# Mutating a minibinder against trafficking protein particle complex subunit 2-like protein

The target was trafficking protein particle complex subunit 2-like protein, from Boreoeutheria.

Target sequence: MAVCIAVIAKENYPLYIRSTPTENELKFHYMVHTSLDVVDEKISAMGKALVDQRELYLGLLYPTEDYKVYGYVTNSKVKFVMVVDSSNTALRDNEIRSMFRKLHNSYTDVMCNPFYNPGDRIQSSGSVSLSRAFDNMVTSMMIQVC

Starting binder sequence: SKKKLKKFEKELEELLEHFSETKKKAIKKMVKELKKAKSEKERRKILKKFIKKVPRRTNYFLYILVELFQKFN

Here is the predicted structure of the unmutated complex.
């Protein structure tokens, strides 16, 4: 499962952040930051040559010895980034792709809510049940560390 | 908490070696100001100040710094 999941606005501020509460938290966020340059490169390379292609999943953005970083971008250029432990051999590319589709669908539900202010963080607290559903879905994708 | 902050600062210094000199200087200055901030309002003012000093692709990391520093207070 994932050690870090981030949803990032087109303008590169975070809409949602979840990281395992380990001593590596800063490292995971740095890896997400670094991956945004790779996301921009992939979008640039695809946007001119493959305009008709509808593949939102970017795949493996960059590996390290211990972690793999995967990316996904919506048509509105919201970015989803997932850091996965390399030791998890059961988590294949198709499963990561499916996880991103679930995240995107749940994000779309949040965005279509008339009480949601565009540009605001996806909140797990308060009275908005769609934000809670999104947060629960992320929890199901995260490594449990207790 | 002081132990976690000290470890965090050490890790951050190691990561800063991978940034351009301009970004490194801005982030170091931001961290010094964040260490002195005593409220969420002050931290937001600091964030808004430094967002203007870096390219937009770095915005994510500056927001993360504010989030993590809130945990040490």
């Amino acid at each position: 499962m994932a050690v870090c999941i981030a949803v990032i606005a087109k303008e590169n501020y975070p809409l949602y952040i979840r990281s395992t509460p380990t001593e590596n938290e800063l490292k995971f966020h740095y890896m997400v930051h670094t991956s945004l340059d790779v996301v921009d490169e992939k979008i640039s390379a695809m946007g001119k040559a493959l305009v008709d292609q509808r593949e939102l999943y970017l795949g493996l953005l960059y590996p390290t010895e211990d972690y793999k970083v995967y990316g996904y971008v919506t048509n509105s250029k919201v970015k989803f980034v997932m850091v996965v432990d390399s030791s998890n051999t059961a988590l294949r590319d198709n499963e990561i792709r499916s996880m991103f589709r679930k995240l995107h669908n749940s994000y779309t539900d949040v965005m279509c809510n008339p009480f949601y202010n565009p540009g605001d963080r996806i909140q797990s607290s308060g009275s908005v049940s769609l934000s809670r559903a999104f947060d629960n879905m992320v929890t199901s994708m995260m490594i449990q560390v207790c | 908490s002081k132990k976690k902050l000290k470890k965090f600062e050490k890790e951050l210094e190691e990561l800063l070696e991978h940034f351009s000199e301009t970004k490194k200087k801005a982030i170091k200055k931001m961290v010094k100001e964040l260490k002195k901030a005593k409220s969420e309002k002050e931290r937001r003012k600091i964030l808004k100040k430094f967002i203007k000093k870096v390219p937009r692709r770095t915005n994510y990391f500056l927001y993360i710094l504010v989030e993590l520093f809130q945990k040490f207070n």

All structures and binding effects described here were predicted by computer, and none was measured in a laboratory.

## Along the target helix, from Leu26 to Asp37

The first design made Arg57→Lys + Phe61→Tyr in the binder's fourth helix, where Arg57 lay against target Asp37 and Phe61 against target Leu26, Tyr30 and His33. It scored far below the starting design. Lys57 formed a salt bridge with target Asp37, and Tyr61 added target His29 to the old ring's partners. These gains did not explain the result, though burying a hydroxyl may have been costly.

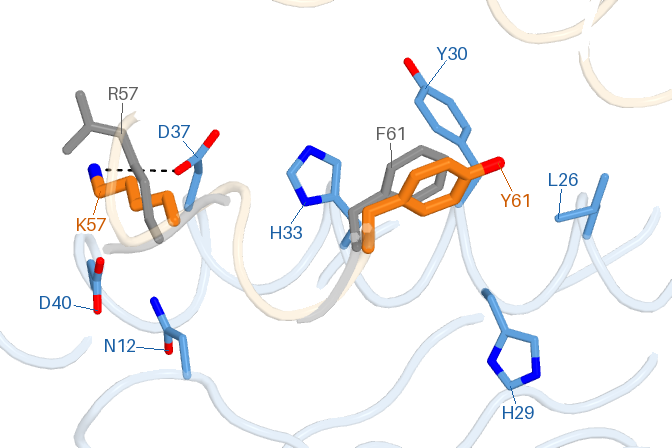
Phe61→Tyr and Arg57→Lys near target Leu26, Tyr30, His33 and Asp37, with old side chains gray, new ones orange and target residues blue. The close-ups each come from a single predicted structure, whose polar contacts are dashed; the discussion ignores those that don't recur across predictions.

Glu11→Arg + Phe61→Leu replaced the same ring and a first-helix glutamate that grazed target Glu23 and Leu26. The pair was inferior to the start by the score. Arg11 made a salt bridge with target Glu23, but Leu61 reached only target His33, suggesting that leucine was too small to cover this patch.

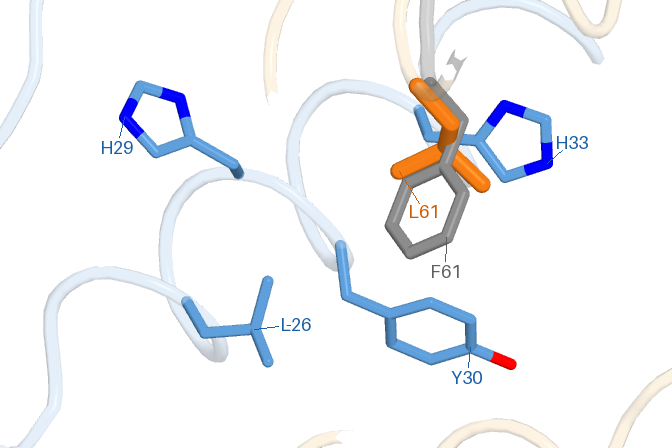
Phe61→Leu beside target Leu26, His29, Tyr30 and His33.

Glu11→Gln + His18→Asn + Thr58→His + Glu67→Leu altered residues that met target Glu23, Tyr30, His33 and Arg121, respectively. The design scored about level with the start and was not kept. Gln11 hydrogen-bonded to the backbone of target Glu23, Asn18 only brushed target Tyr30, and His58 stayed on target His33. Leu67 traded a salt bridge for contact with target Ile122, so gains and losses may have cancelled.

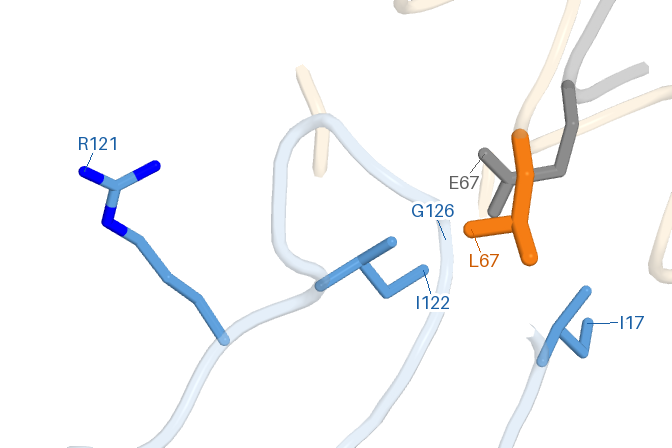
Glu67→Leu with target Ile17, Arg121 and Ile122.

Leu12→Met + Leu15→Met + Phe61→Val + Glu67→Arg changed the hydrophobic cluster around target Leu26 and the acid paired with target Arg121. This was predicted to diminish binding greatly. The binder could not be placed reliably, but a smaller residue 61 and facing arginines were plausible liabilities.

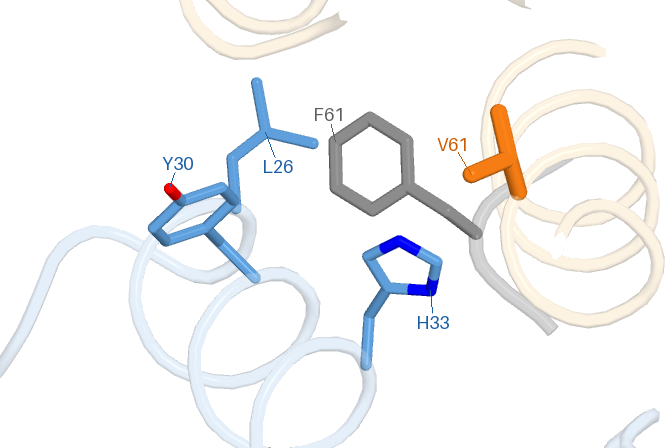
Phe61→Val with target Leu26, Tyr30 and His33.

## The binder's first helix and its neighbors

Lys7→Asp + Phe8→His replaced a lysine salt-bridged to target Glu23 and a ring resting on target Leu26. Predicted binding was essentially unchanged, and the start remained the current lead. Asp7 had no lasting partner and His8 made only glancing contacts. Binder Glu11 gained a hydrogen bond to the backbone of target Leu26, perhaps compensating.

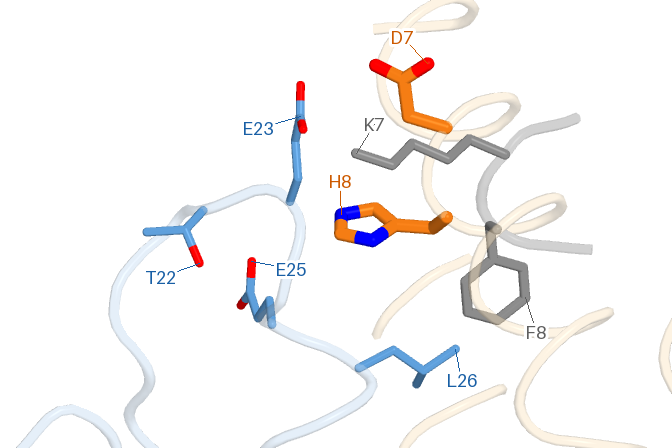
Phe8→His and Lys7→Asp near target Thr22, Glu23, Glu25 and Leu26.

In Leu15→Tyr + Thr58→His, the outgoing leucine touched target Leu26 and Tyr30, and the threonine touched target His33. This design scored above the start and became the current lead, carrying both mutations forward. Tyr15 kept the leucine's partners and also reached target Lys27, while His58 still met target His33. Wider coverage by the tyrosine was a likely reason, although neither mutation was tested alone.

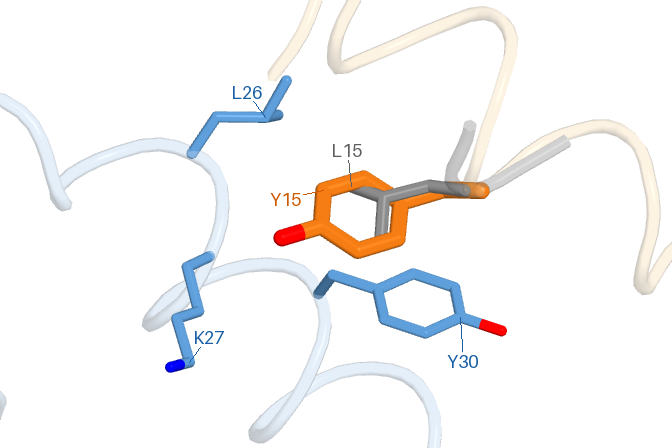
Leu15→Tyr beside target Leu26, Lys27 and Tyr30.

Lys7→His + Phe61→Tyr changed the salt-bridge partner of target Glu23 and the ring now lying on target Tyr30 and His33. By the score, it was far inferior to the current lead. His7 hydrogen-bonded to the backbone of target Glu23, while Tyr61 touched target Leu26 and His33 but left Tyr30. As in the first design, the added hydroxyl may have suited this site poorly.

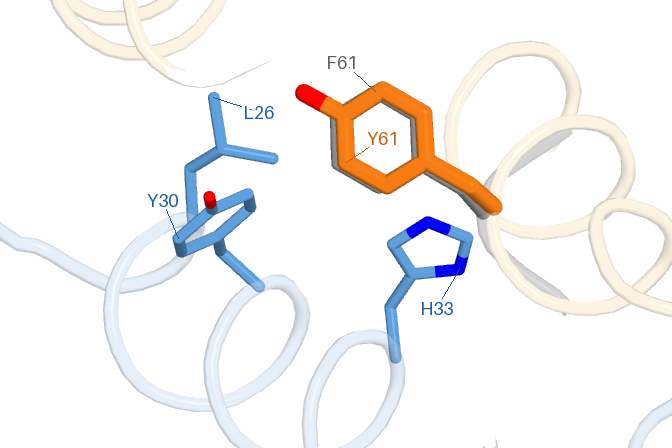
Phe61→Tyr with target Leu26, Tyr30 and His33.

## Between the target's Asn12 loop and His33

Glu11→Val + Phe19→Met + Arg57→Leu + Glu67→His affected contacts with target Leu26, His33, Asn12 and Arg121, respectively. The design scored far below the current lead and gave no trustworthy model of the complex. Losing an aromatic contact and a salt bridge could have contributed.

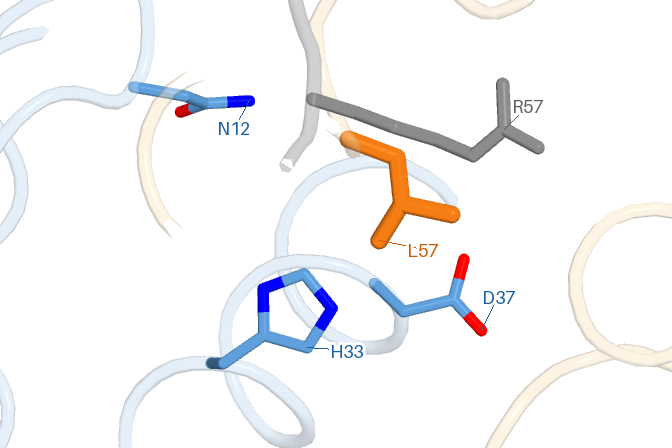
Arg57→Leu near target Asn12, His33 and Asp37.

Next came Arg57→Lys + Tyr60→Trp + Phe61→Trp + Lys71→Arg. Binder Tyr60 sat in a pocket of target Ala6, Ile8, Pro14, His29, Val32, His33 and Leu36, hydrogen-bonding to His29 and, backbone to backbone, to target Asn12. The other residues met target Asn12, the Tyr30–His33 patch and Glu25, respectively. The mutations were predicted to diminish binding sharply. No dependable arrangement emerged, possibly because adjacent tryptophans could not fit.

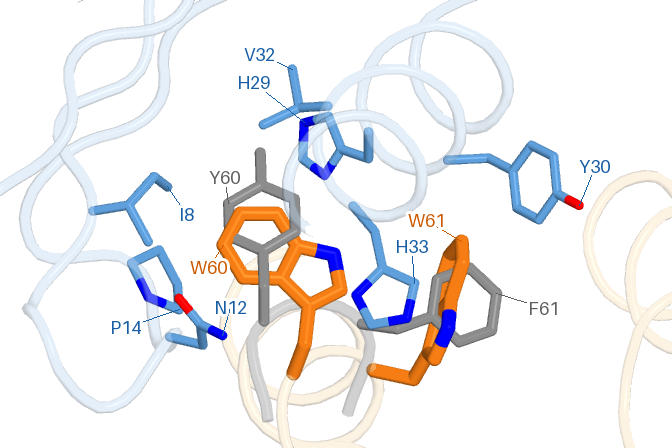
Tyr60→Trp and Phe61→Trp among target Ile8, Pro14, His29, Tyr30 and His33.

Tyr15→Ile + Arg57→Asn + Phe61→Ser + Tyr63→Glu replaced the rings on target Tyr30, the arginine by target Asn12, and the tyrosine against target Tyr13 and Pro14. The result was far inferior by the score. Its contacts could not be assigned, but removing so much aromatic surface probably undermined the packing.

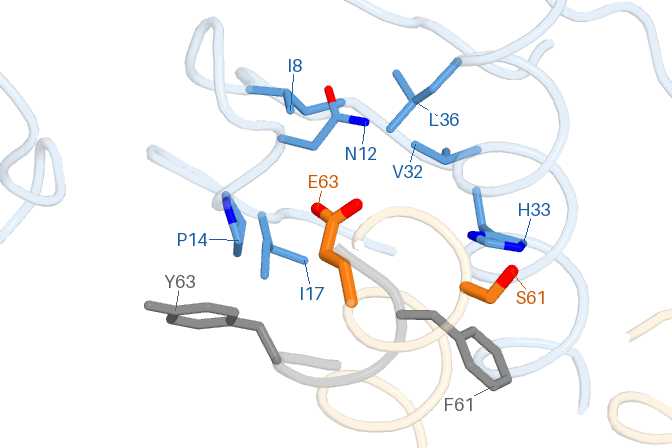
Tyr63→Glu and Phe61→Ser, overlaid on the earlier design's pose, with target Ile8, Asn12, Pro14 and His33.

Asn59→Glu + Tyr63→Phe involved that same tyrosine and an asparagine that touched target Asn12 and Tyr13 and hydrogen-bonded to the backbone of target Glu11. It scored far below the current lead. Phe63 kept the ring contacts, but Glu59 only skimmed the loop, and binder Arg57 and Tyr60 lost their backbone hydrogen bonds with target Asn12. Unlike asparagine, a charged glutamate side chain cannot donate a hydrogen bond, which may have loosened this network.

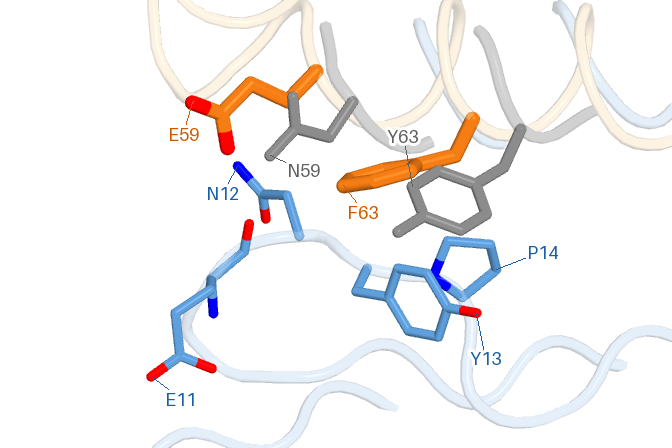
Tyr63→Phe and Asn59→Glu beside target Glu11, Asn12, Tyr13 and Pro14.

Glu11→Ala + Tyr15→Glu + Phe19→Met + Phe61→Leu changed residues that together covered target Leu26, Lys27, Tyr30 and His33. Predicted binding was greatly diminished. The binder shifted: Leu61 still met target Tyr30 and His33, but Ala11 and Glu15 made only faint contact and Met19 had no stable partner. The lost rings may have held the binder in register.

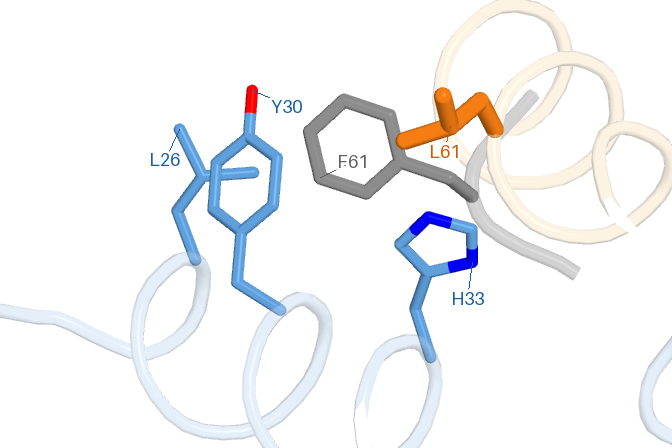
Phe61→Leu near target Leu26, Tyr30 and His33.

Glu11→Lys + Tyr60→Asp + Tyr63→Gln + Leu68→Phe replaced the tyrosines at the pocket and loop, plus the glutamate and leucine touching target Leu26. This scored far below the current lead, with no reliable binding geometry. Putting a short, charged aspartate at a largely hydrophobic pocket was one likely cause.

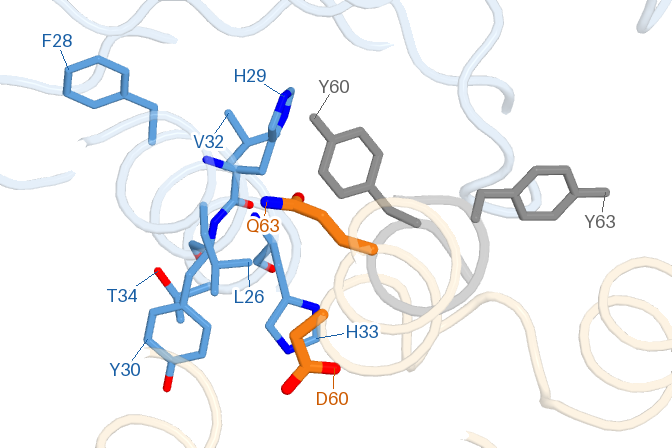
Tyr60→Asp and Tyr63→Gln, overlaid on the earlier design's pose, with target His29, Tyr30, Val32 and His33.

## Around target Ile17, Glu23 and His29

Phe8→Trp + Ile64→Tyr enlarged the ring on target Leu26 and the side chain nestled against target Ile17 and His29. The design was far inferior by the score. Trp8 kept its partner, whereas Tyr64 touched target Leu26 and His29 but no longer Ile17. Some contacts with target Asn12 also vanished, so the extra bulk may have disturbed how the fourth helix sat.

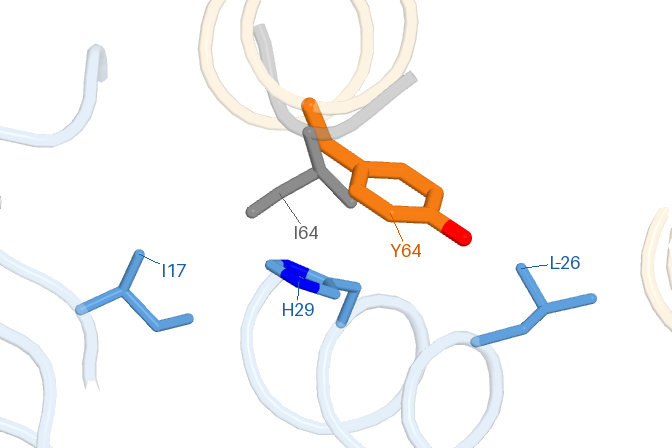
Ile64→Tyr with target Ile17, Leu26 and His29.

Lys7→Asn + Glu11→Tyr + Phe19→Asn + Ile64→His altered partners of target Glu23, Leu26, His33 and Ile17, respectively. Together they were predicted to diminish binding severely. The binder's placement was uncertain, but polar groups at positions 19 and 64 may have been poor substitutes for hydrophobic ones.

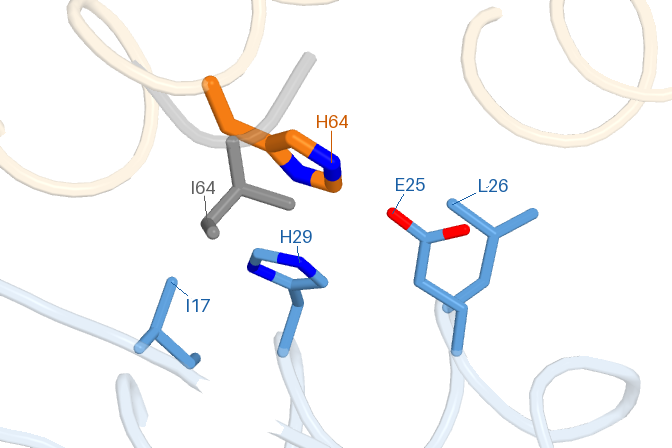
Ile64→His near target Ile17, Glu25, Leu26 and His29.

Tyr60→His + Phe61→Tyr changed the pocket residue hydrogen-bonded to target His29 and its neighbor on target Tyr30 and His33. The pair scored far below the current lead and yielded no credible complex. Histidine may have underfilled the pocket, although Tyr61 had already accompanied large drops without it.

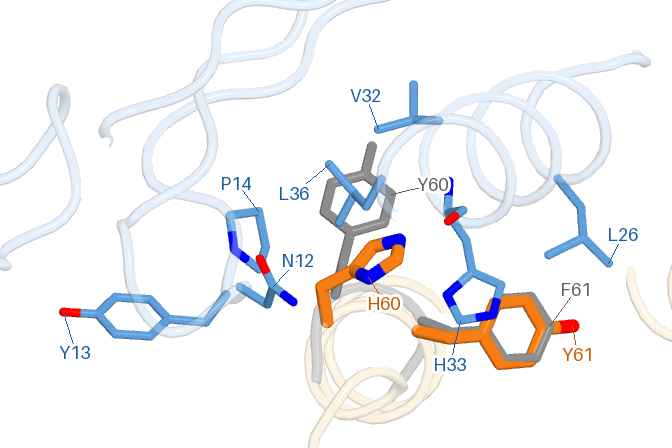
Tyr60→His and Phe61→Tyr among target Pro14, Leu26, Val32, His33 and Leu36.

In Lys7→Arg + Glu11→Gln + Lys23→Asp + Leu65→Ile, binder Lys7 had paired with target Glu23 and binder Glu11 had touched target Leu26, while the others had no persistent target contact. The design was superior by the score and became the current lead. Arg7 only grazed target Glu23, Gln11 hydrogen-bonded to that residue's backbone, and binder Phe61 regained target Leu26. Binder Asp23 and Ile65 stayed out of regular contact. A neutral donor beside an acidic loop may have helped, but Gln11 had also appeared in a design that scored level, so credit remained with the combination.

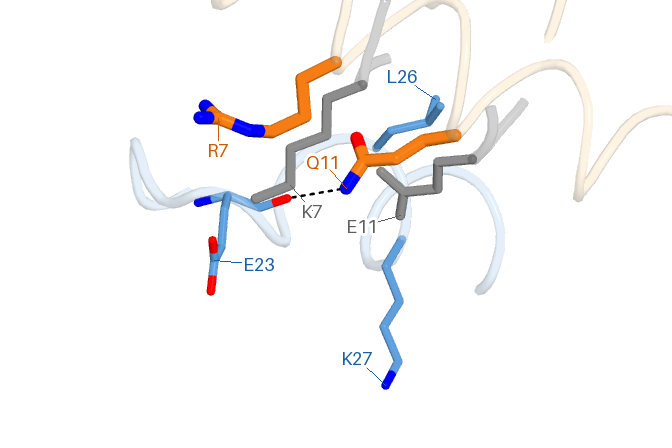
Glu11→Gln and Lys7→Arg beside target Glu23, Leu26 and Lys27.

## The whole interface

That design was the best overall, combining Lys7→Arg + Glu11→Gln + Leu15→Tyr + Lys23→Asp + Thr58→His + Leu65→Ile. It scored far above the start, and its interface was modelled with confidence.

Final binder sequence: SKKKLKRFEKQLEEYLEHFSETDKKAIKKMVKELKKAKSEKERRKILKKFIKKVPRRHNYFLYIIVELFQKFN

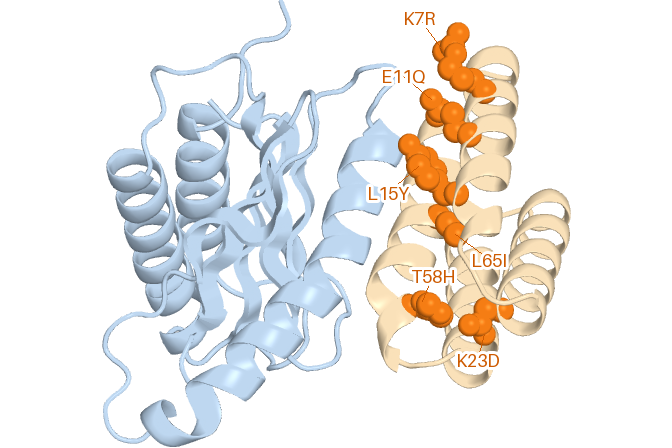
The final complex, with the target pale blue, the binder pale orange and side chains that differ from the start as orange spheres.

The predictions favored preserving the core of the binder's fourth helix: Tyr60 in the hydrophobic pocket, Phe61 across target Leu26, Tyr30 and His33, and a compact hydrophobic Ile64 against target Ile17 and His29. At the target's Asn12 loop, they favored a hydrogen-bond donor at binder position 59 and an aromatic ring at 63. Every design that changed one of these residues scored lower, though each carried more than one mutation.

The edges were more tolerant. Favored combinations placed tyrosine at binder position 15 along the target helix, histidine at 58 against target His33, and a neutral amide at 11 near the backbone of target Glu23. The binder's salt bridge at position 7 appeared dispensable, while those from Glu67 and Lys71 to target Arg121 and Glu25 remained in the best design. The predictions argued against acids at binder positions 59 and 60, resizing the rings at 60 and 61, adding a hydroxyl at 61, and placing a bulky or polar ring at 64.